# Mutating a nanobody against a Nesterenkonia immunity protein

The target is immunity protein 10 of a polymorphic toxin system from Nesterenkonia.

Target sequence: MEALFSRHYVEWGDYEEVDDEVSRFFVVMGNFDCHGLQYRVEETQDEVAVAVITGTREGVNECTEEAVLGAIDVELENPVGVRDVVDLSQRL

Starting nanobody, numbered sequentially along the chain: QVQLVESGGGLAKPGGSLRLSCVATGTISRFNDMGWYRQAPGKDRELVAEILYDGGANYADSVKGRFTISRDDAKNAVYLQMSDLKSEDTAVYYCNIWKNGSGDSNTLGHSYWGQGTRVTVSS

Co-folded model of the target and the binder:
């Protein structure tokens, strides 16, 4: 895992199930040379709660103000199934 | 597997102090974020303080200037120094560790929670 700095939550707009164990969450973020993504996840019987985190990569001194569509694959213990998918950052 | 053990809770008078400790057993990464949450009866769990793997700390507005979070990675420990306690601080306090995920293979995100330690502040 790569260290990220100046980390903060970014609201994800949509997600898709890639397979039974992985769902992909989409965010607007800064350019990939400068910025990366991390996630936090909690699963209950009723919900899959995901928070997406963005931050600046180590050793990057200057970044353009470019916005891009990024994605992060979130590994789950169980398939999403009938559970609600919610933004965990609203609870943190 | 990671297990968290909280200690240091108890009864305090308004204006008093307590120091909560949380020690993790098992292996934790240097990329974990650590925190303290609390839950009062009939209310949702709320963040009290967190300390990020880069050393940054965030506090709930209600505790800023009164509580201080710190971590000792050599001991796998996180601490919450609580000062100037108020009745509103009465709650069960939970230690947590976020193992953040990155989307790379073999980097599974996970949360670990302790069983909680009760803090009661009463006149």
């Amino acid at each position: 895992m790569e260290a990220l700095f100046s980390r903060h939550y970014v609201e994800w707009g949509d997600y898709e199930e890639v397979d039974d164990e992985v769902s992909r969450f989409f965010v607007v973020m800064g350019n990939f040379d400068c910025h990366g993504l991390q996630y936090r996840v909690e699963e209950t019987q009723d919900e899959v709660a995901v928070a997406v985190i963005t931050g600046t990569r180590e050793g990057v001194n200057e970044c353009t103000e470019e916005a891009v569509l990024g994605a992060i694959d979130v590994e789950l213990e169980n398939p999403v199934g009938v559970r609600d998918v919610v933004d965990l950052s609203q609870r943190l | 597997q990671v297990q968290l053990v909280e200690s240091g809770g108890g009864l305090a008078k308004p204006g008093g102090s307590l120091r909560l400790s949380c020690v993790a057993t098992g292996t934790i990464s240097r990329f974990n974020d650590m925190g303290w949450y609390r839950q009062a009866p009939g209310k949702d769990r709320e963040l009290v303080a967190e300390i990020l793997y880069d050393g940054g700390a965030n506090y709930a507005d209600s505790v800023k200037g009164r509580f201080t979070i710190s971590r000792d990675d050599a001991k796998n420990a996180v601490y919450l120094q609580m000062s100037d306690l108020k009745s509103e601080d009465t709650a069960v306090y939970y230690c947590n560790i976020w193992k953040n995920g990155s989307g790379d293979s073999n980097t599974l995100g996970h949360s670990y929670w302790g069983q909680g330690t009760r803090v009661t502040v009463s006149s």

Every structure and effect described here comes from a computer prediction of the interface, not from measurement.

## The CDR3 and CDR1 loops

What does H110R, in the binder's CDR3, do to the starting design?

Predicted affinity rises. His110 only grazes the target's Glu77, whereas the longer, positively charged arginine forms a salt bridge with it. That may contribute, although binder Arg45 also loses its salt bridge to target Glu42. This design becomes the parent, the best so far, on which the next step builds.

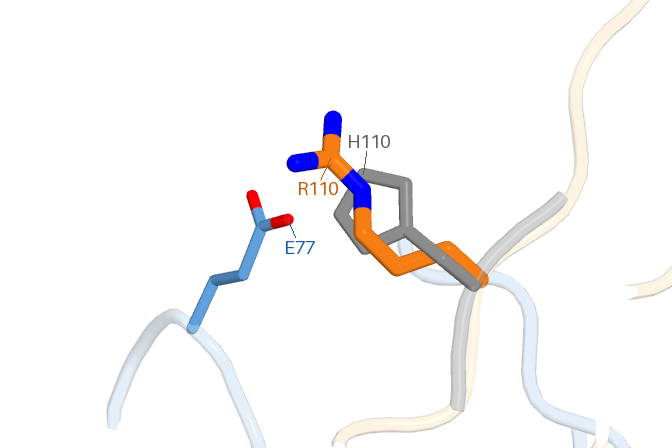
H110R beside target Glu77, with the old side chain gray, the new one orange and target residues blue. In every panel, a dashed line is a polar contact in that particular model; only those that persist from model to model count as bonds in the text.

How does F31M in CDR1 fare?

The calculation favors it, and it joins the parent. Methionine lies against target Met1 and Ala3 just as phenylalanine does, while binder Asn100 gains a contact with Met1 and a hydrogen bond to target Gln38. A flexible side chain may let its neighbors settle more closely.

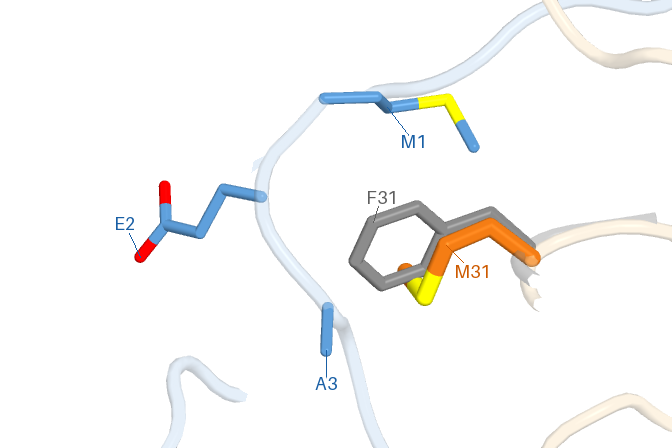
F31M with target Met1, Glu2 and Ala3.

What follows from W98F, which puts a smaller aromatic ring in CDR3?

It is predicted to be harmful, so the parent stays. Trp98 spans target Arg40, Glu42, Leu88 and Leu92, but phenylalanine reaches only Arg40 and Leu92. The single ring is probably too small to cover this patch.

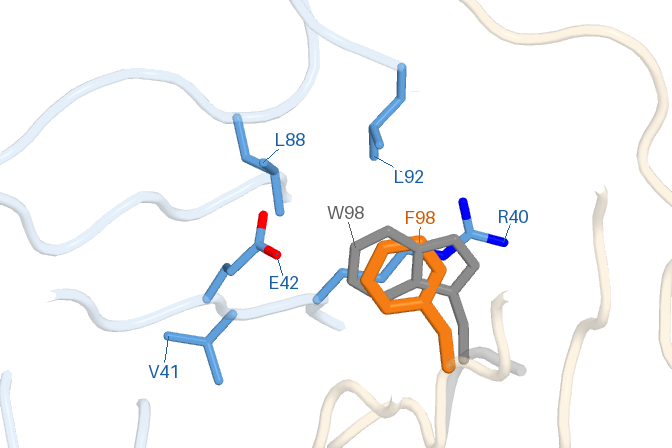
W98F with target Arg40, Glu42, Leu88 and Leu92.

What if W98S and N100Y are made together in CDR3?

The pair is strongly disfavored and is dropped. The model cannot place the binder reliably, leaving no new contacts to read. Serine gives up tryptophan's broad surface, and tyrosine may crowd the space by target Met1 and Gln38, but their effects cannot be separated.

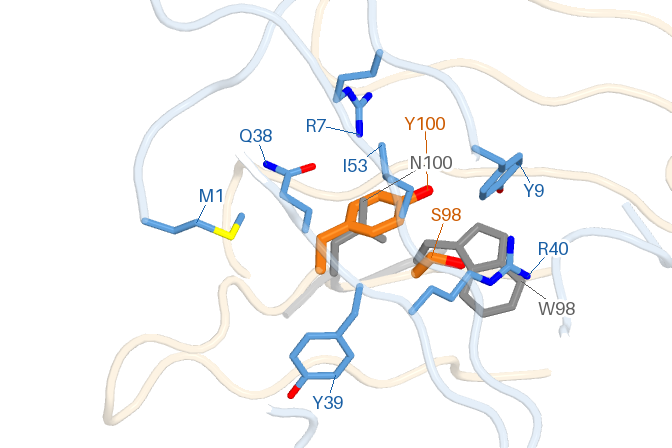
W98S and N100Y with target Met1, Gln38 and Arg40.

What about N100I with L108P, also in CDR3?

Predicted affinity rises sharply, and both mutations enter the parent. Ile100 keeps asparagine's packing against target Met1 and Gln38 without its hydrogen bonds to Gln38 and Arg40. Pro108 rests on target Glu75, as leucine does. Binder Asp33 and Tyr53 gain packing on target Arg40 and Gln38, respectively. Better nonpolar fit and a stiffer loop are both plausible causes, and this step credits neither mutation alone.

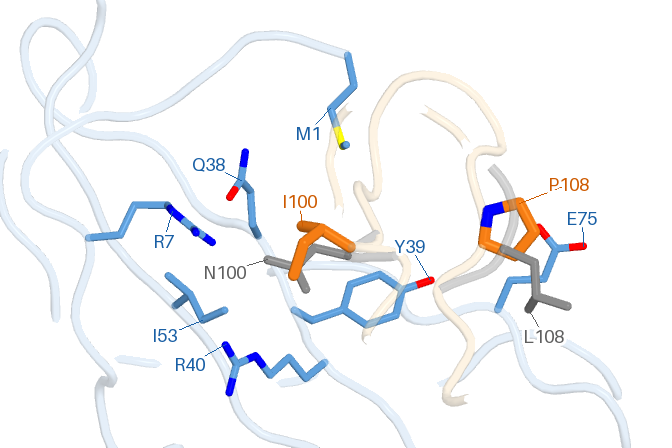
N100I and L108P with target Met1, Gln38, Arg40 and Glu75.

## Around the target's Arg7, Gln38 and Glu75

How does the calculation treat D33Y in CDR1?

It strongly disfavors the mutation, which is discarded. Asp33 forms salt bridges with target Arg7 and Arg40, and with tyrosine no dependable binding arrangement emerges. A bulky neutral ring is likely a poor substitute for a small acid beside two positive charges.

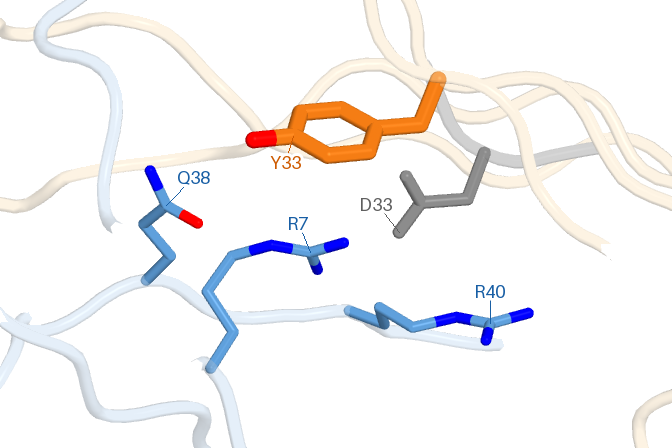
D33Y with target Arg7, Gln38 and Arg40.

Does I100L, a swap between isomers in CDR3, matter?

It is predicted to be harmless, but with no gain the parent keeps isoleucine. Leucine holds the contact with target Met1 and loses the one with Gln38. Size and nonpolar character seem to count for more here than exact branching.

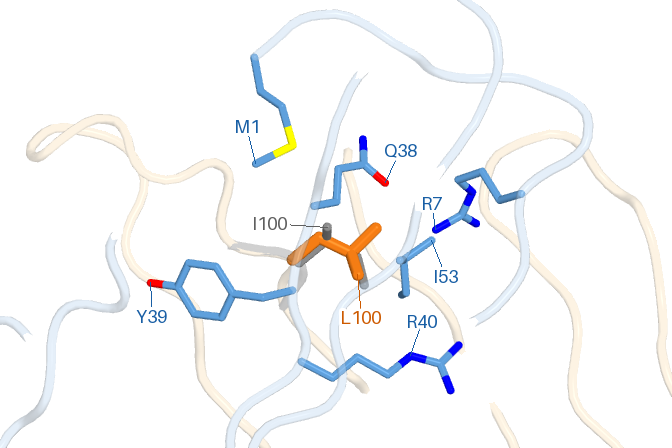
I100L with target Met1 and Gln38.

What is the effect of P108N in CDR3?

Predicted affinity falls steeply, so proline stays. Where Pro108 sits against target Glu75, asparagine merely brushes Tyr39, Val41 and Glu75. Its binder neighbors gain contacts with target Val41, but framework Tyr37 leaves target Leu92, and binder Glu50 loses its salt bridge to target Arg40. Proline's rigid, nonpolar ring may help seat the whole binder.

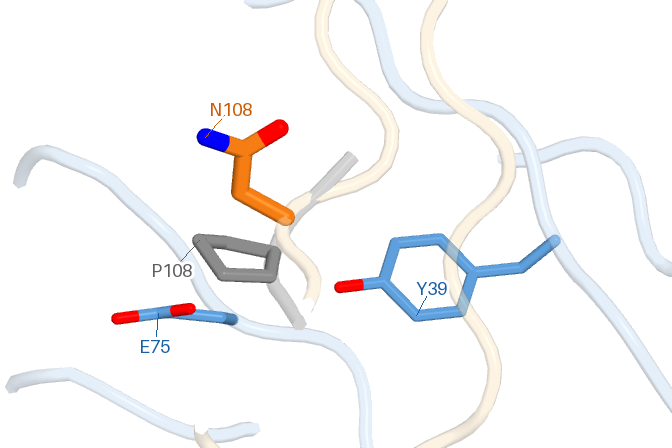
P108N with target Tyr39 and Glu75.

How do D33S in CDR1 and I100K in CDR3 perform together?

They are predicted to be very harmful and are not kept. The binder adopts a different pose, in which Ser33 hydrogen-bonds to the backbone of target Arg7 in place of the two salt bridges, and Lys100 finds no lasting contact. Removing an acid and adding a base near the target's arginines could each be responsible.

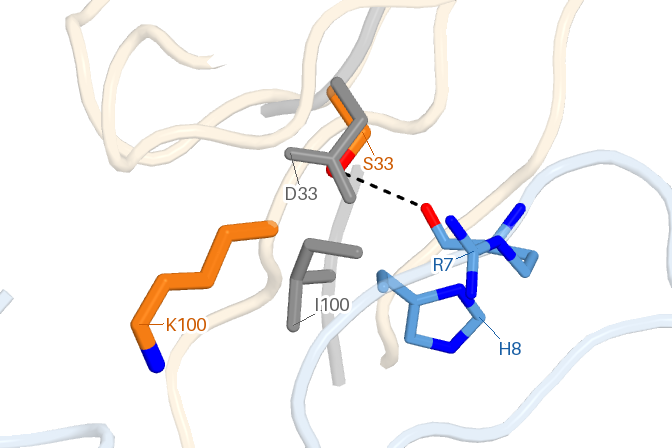
D33S and I100K with target Arg7 and His8, the old binder overlaid on the new pose.

What happens when S102R and R110K are combined in CDR3?

The calculation disfavors the pair, leaving the parent unchanged. Arg102 lies against target Glu2 instead of Met1, and binder Ile100 also loses Met1. Lys110 preserves the salt bridge to target Glu77 but not arginine's packing on it. The loss of Met1 is a plausible cause, though neither mutation is tested alone.

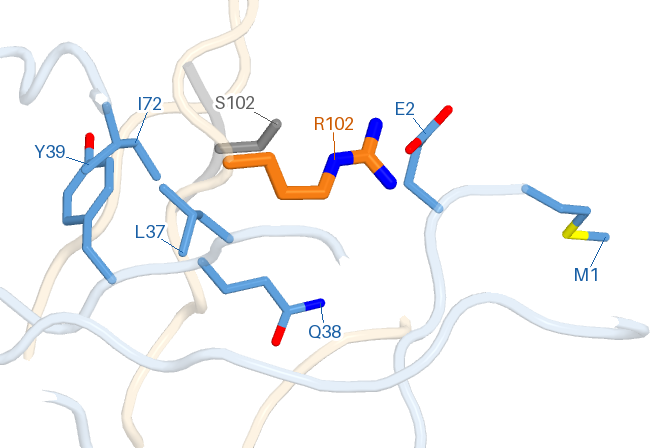
S102R with target Met1 and Glu2.

What comes of placing an acid in CDR3 with I100D?

Predicted affinity drops a long way, and the mutation is set aside. Aspartate makes salt bridges with target Arg7 and Arg40 but gives up isoleucine's packing on Met1 and Gln38. Binder Asp33 already pairs with both arginines, so a second acid may add little to repay the lost packing and the cost of shedding water.

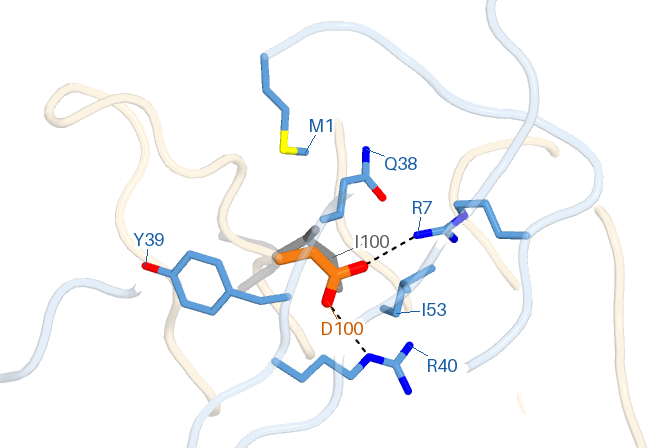
I100D with target Met1, Arg7, Gln38 and Arg40.

## The CDR3 and CDR2 loops

Does S105A in CDR3 make a difference?

The calculation is essentially indifferent, and the parent keeps serine. Neither side chain touches the target consistently, which probably explains the tolerance. Binder Trp98 loses its contact with target Leu92 at no evident cost.

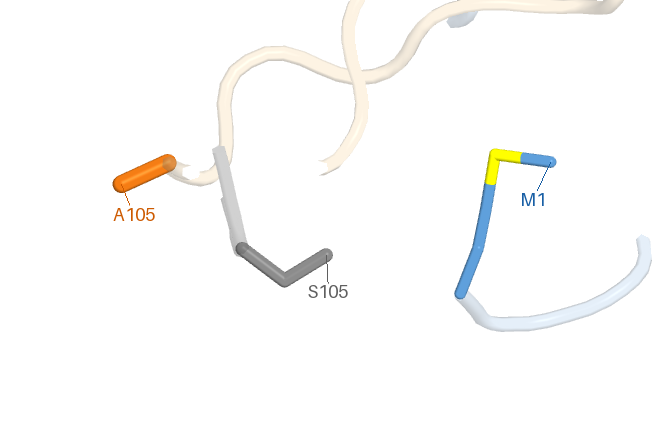
S105A with target Met1.

Where does Y53R in CDR2, together with N106F in CDR3, lead?

The combination is predicted to be highly harmful and goes no further. Tyr53 packs against target Ala3, Arg7 and Gln38, and hydrogen-bonds to Arg7, Gln38 and the Leu4 backbone, while binder Asn106 has no stable contact. The mutant cannot be positioned with confidence. Putting arginine beside target Arg7 is the likelier culprit, but Phe106 cannot be cleared.

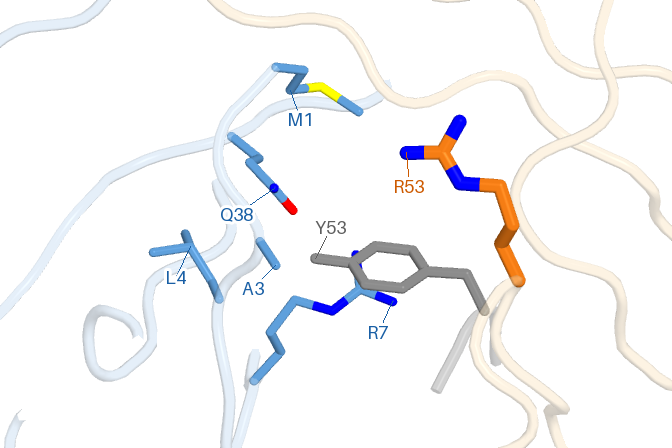
Y53R with target Ala3, Leu4, Arg7 and Gln38.

What does trimming a CDR3 side chain with I100A do?

Predicted affinity falls markedly, so isoleucine remains. Alanine still touches target Gln38 but no longer reaches Met1, and binder Asp33 and Tyr53 lose their packing on target Arg40 and Gln38. Being nonpolar is apparently not enough without the bulk to fill the site.

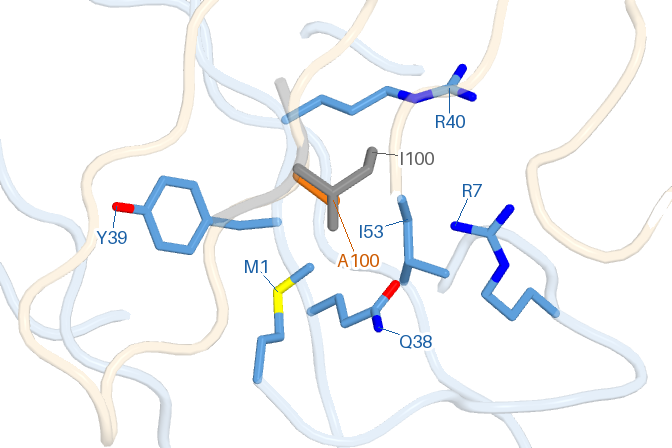
I100A with target Met1, Gln38 and Arg40.

And what does trimming another with R110A do?

It is predicted to be harmless, with no advantage to carry forward. The salt bridge and packing with target Glu77 disappear, and alanine only skims target Val41. The bridge therefore looks dispensable in this parent, and it may not be the reason for the earlier gain from H110R.

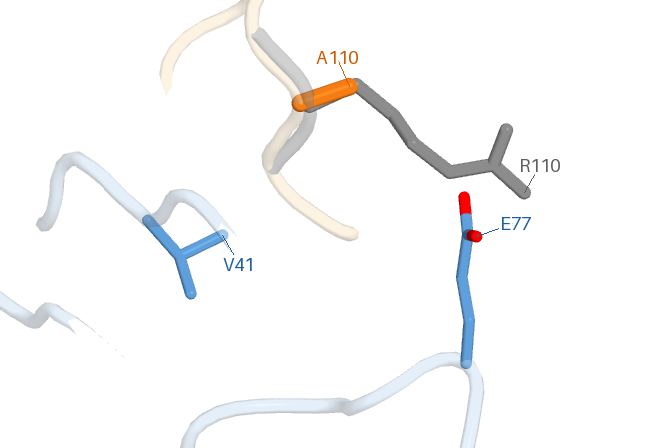
R110A with target Val41 and Glu77.

How is G109P, next to Pro108 in CDR3, received?

The calculation weighs heavily against it, and glycine stays. Gly109 makes a backbone hydrogen bond to target Tyr39. Proline packs against Tyr39 and Val41 but loses that bond, and framework Trp113 loses its own to target Glu42. Proline has no backbone NH and allows few conformations, either of which could spoil the fit along this target strand.

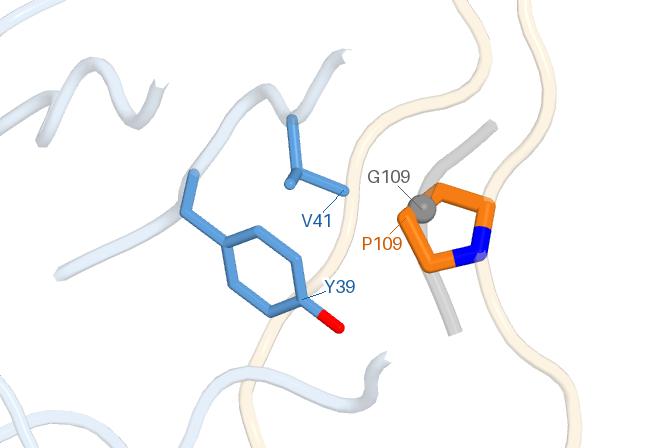
G109P with target Tyr39 and Val41.

What results from W98E in CDR3?

Predicted affinity falls a great deal, and the parent retains tryptophan. Of Trp98's four partners on the target, glutamate touches only Arg40, and forms no salt bridge with it. Lost coverage probably matters, as with phenylalanine, and a negative charge near target Glu42 and two leucines may add to the penalty.

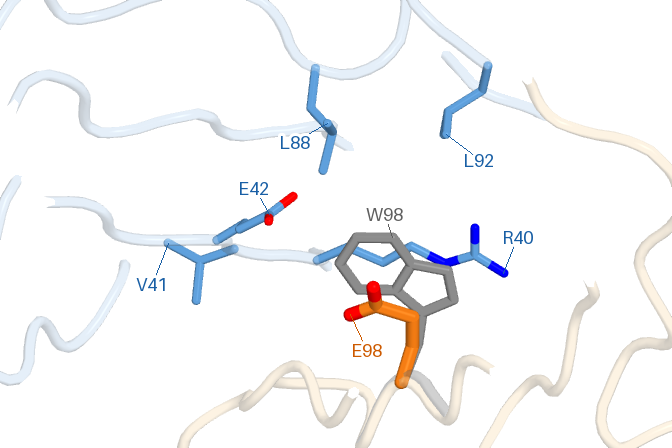
W98E with target Arg40, Glu42, Leu88 and Leu92.

How does Y53E in CDR2 compare with the parent?

It is disfavored and left behind. Although its charge complements target Arg7, glutamate hardly reaches that residue, and tyrosine's packing and hydrogen bonds vanish. Binder Met31 also loses target Ala3. The site seems to reward a ring bearing a hydroxyl more than a charge.

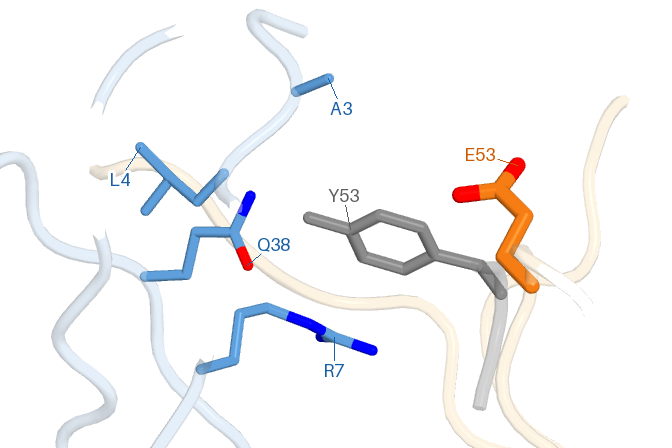
Y53E with target Ala3, Leu4, Arg7 and Gln38.

What about I100T, which keeps isoleucine's branch point in CDR3?

It is predicted to be very harmful and is not adopted. Like alanine, threonine touches target Gln38 but misses Met1, and the same packing by binder Asp33 and Tyr53 is lost. Since leucine is tolerated, nonpolar reach toward Met1 appears more important than branching.

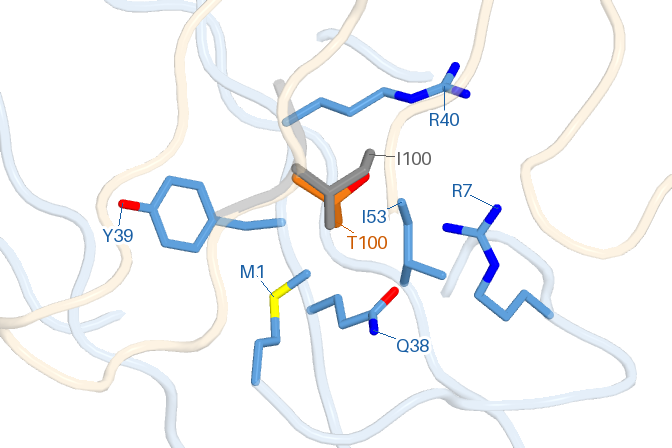
I100T with target Met1, Gln38 and Arg40.

## The whole interface

The best design carries F31M, N100I, L108P and H110R. The calculation strongly favors it over the start and models its interface with confidence.

Final sequence: QVQLVESGGGLAKPGGSLRLSCVATGTISRMNDMGWYRQAPGKDRELVAEILYDGGANYADSVKGRFTISRDDAKNAVYLQMSDLKSEDTAVYYCNIWKIGSGDSNTPGRSYWGQGTRVTVSS

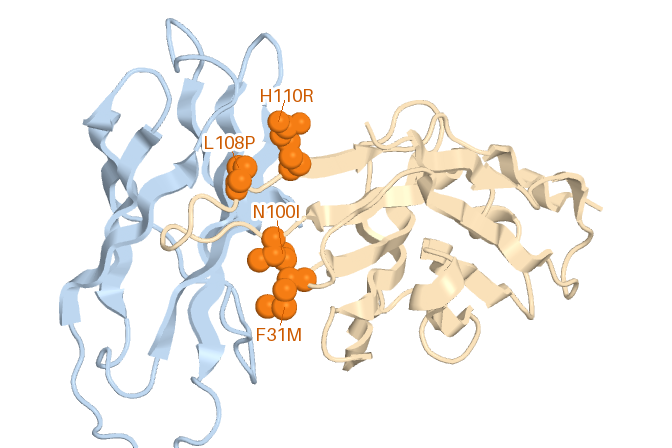
The final complex, with the target pale blue, the binder pale orange and side chains that differ from the start as orange spheres.

The predictions favor a binder that covers the target's N-terminal loop and lies along its strand from Gln38 to Glu42. Near target Met1, they prefer methionine to phenylalanine at binder position 31 and a large aliphatic residue, isoleucine or leucine, at 100. They favor a small acid at 33 for target Arg7 and Arg40, with Glu50 also pairing with Arg40, and tyrosine at 53 for both packing and hydrogen bonds. Tryptophan at 98 best covers the patch running from target Arg40 to Leu92. Proline suits 108 against target Glu75, while glycine at 109 keeps a backbone hydrogen bond to target Tyr39. Binder positions 105 and 110 tolerate alanine.

The predictions argue against shrinking Trp98, putting small or charged residues at 100, replacing Asp33 or Tyr53, and introducing asparagine at 108 or proline at 109. They also caution against trading close packing for an extra salt bridge.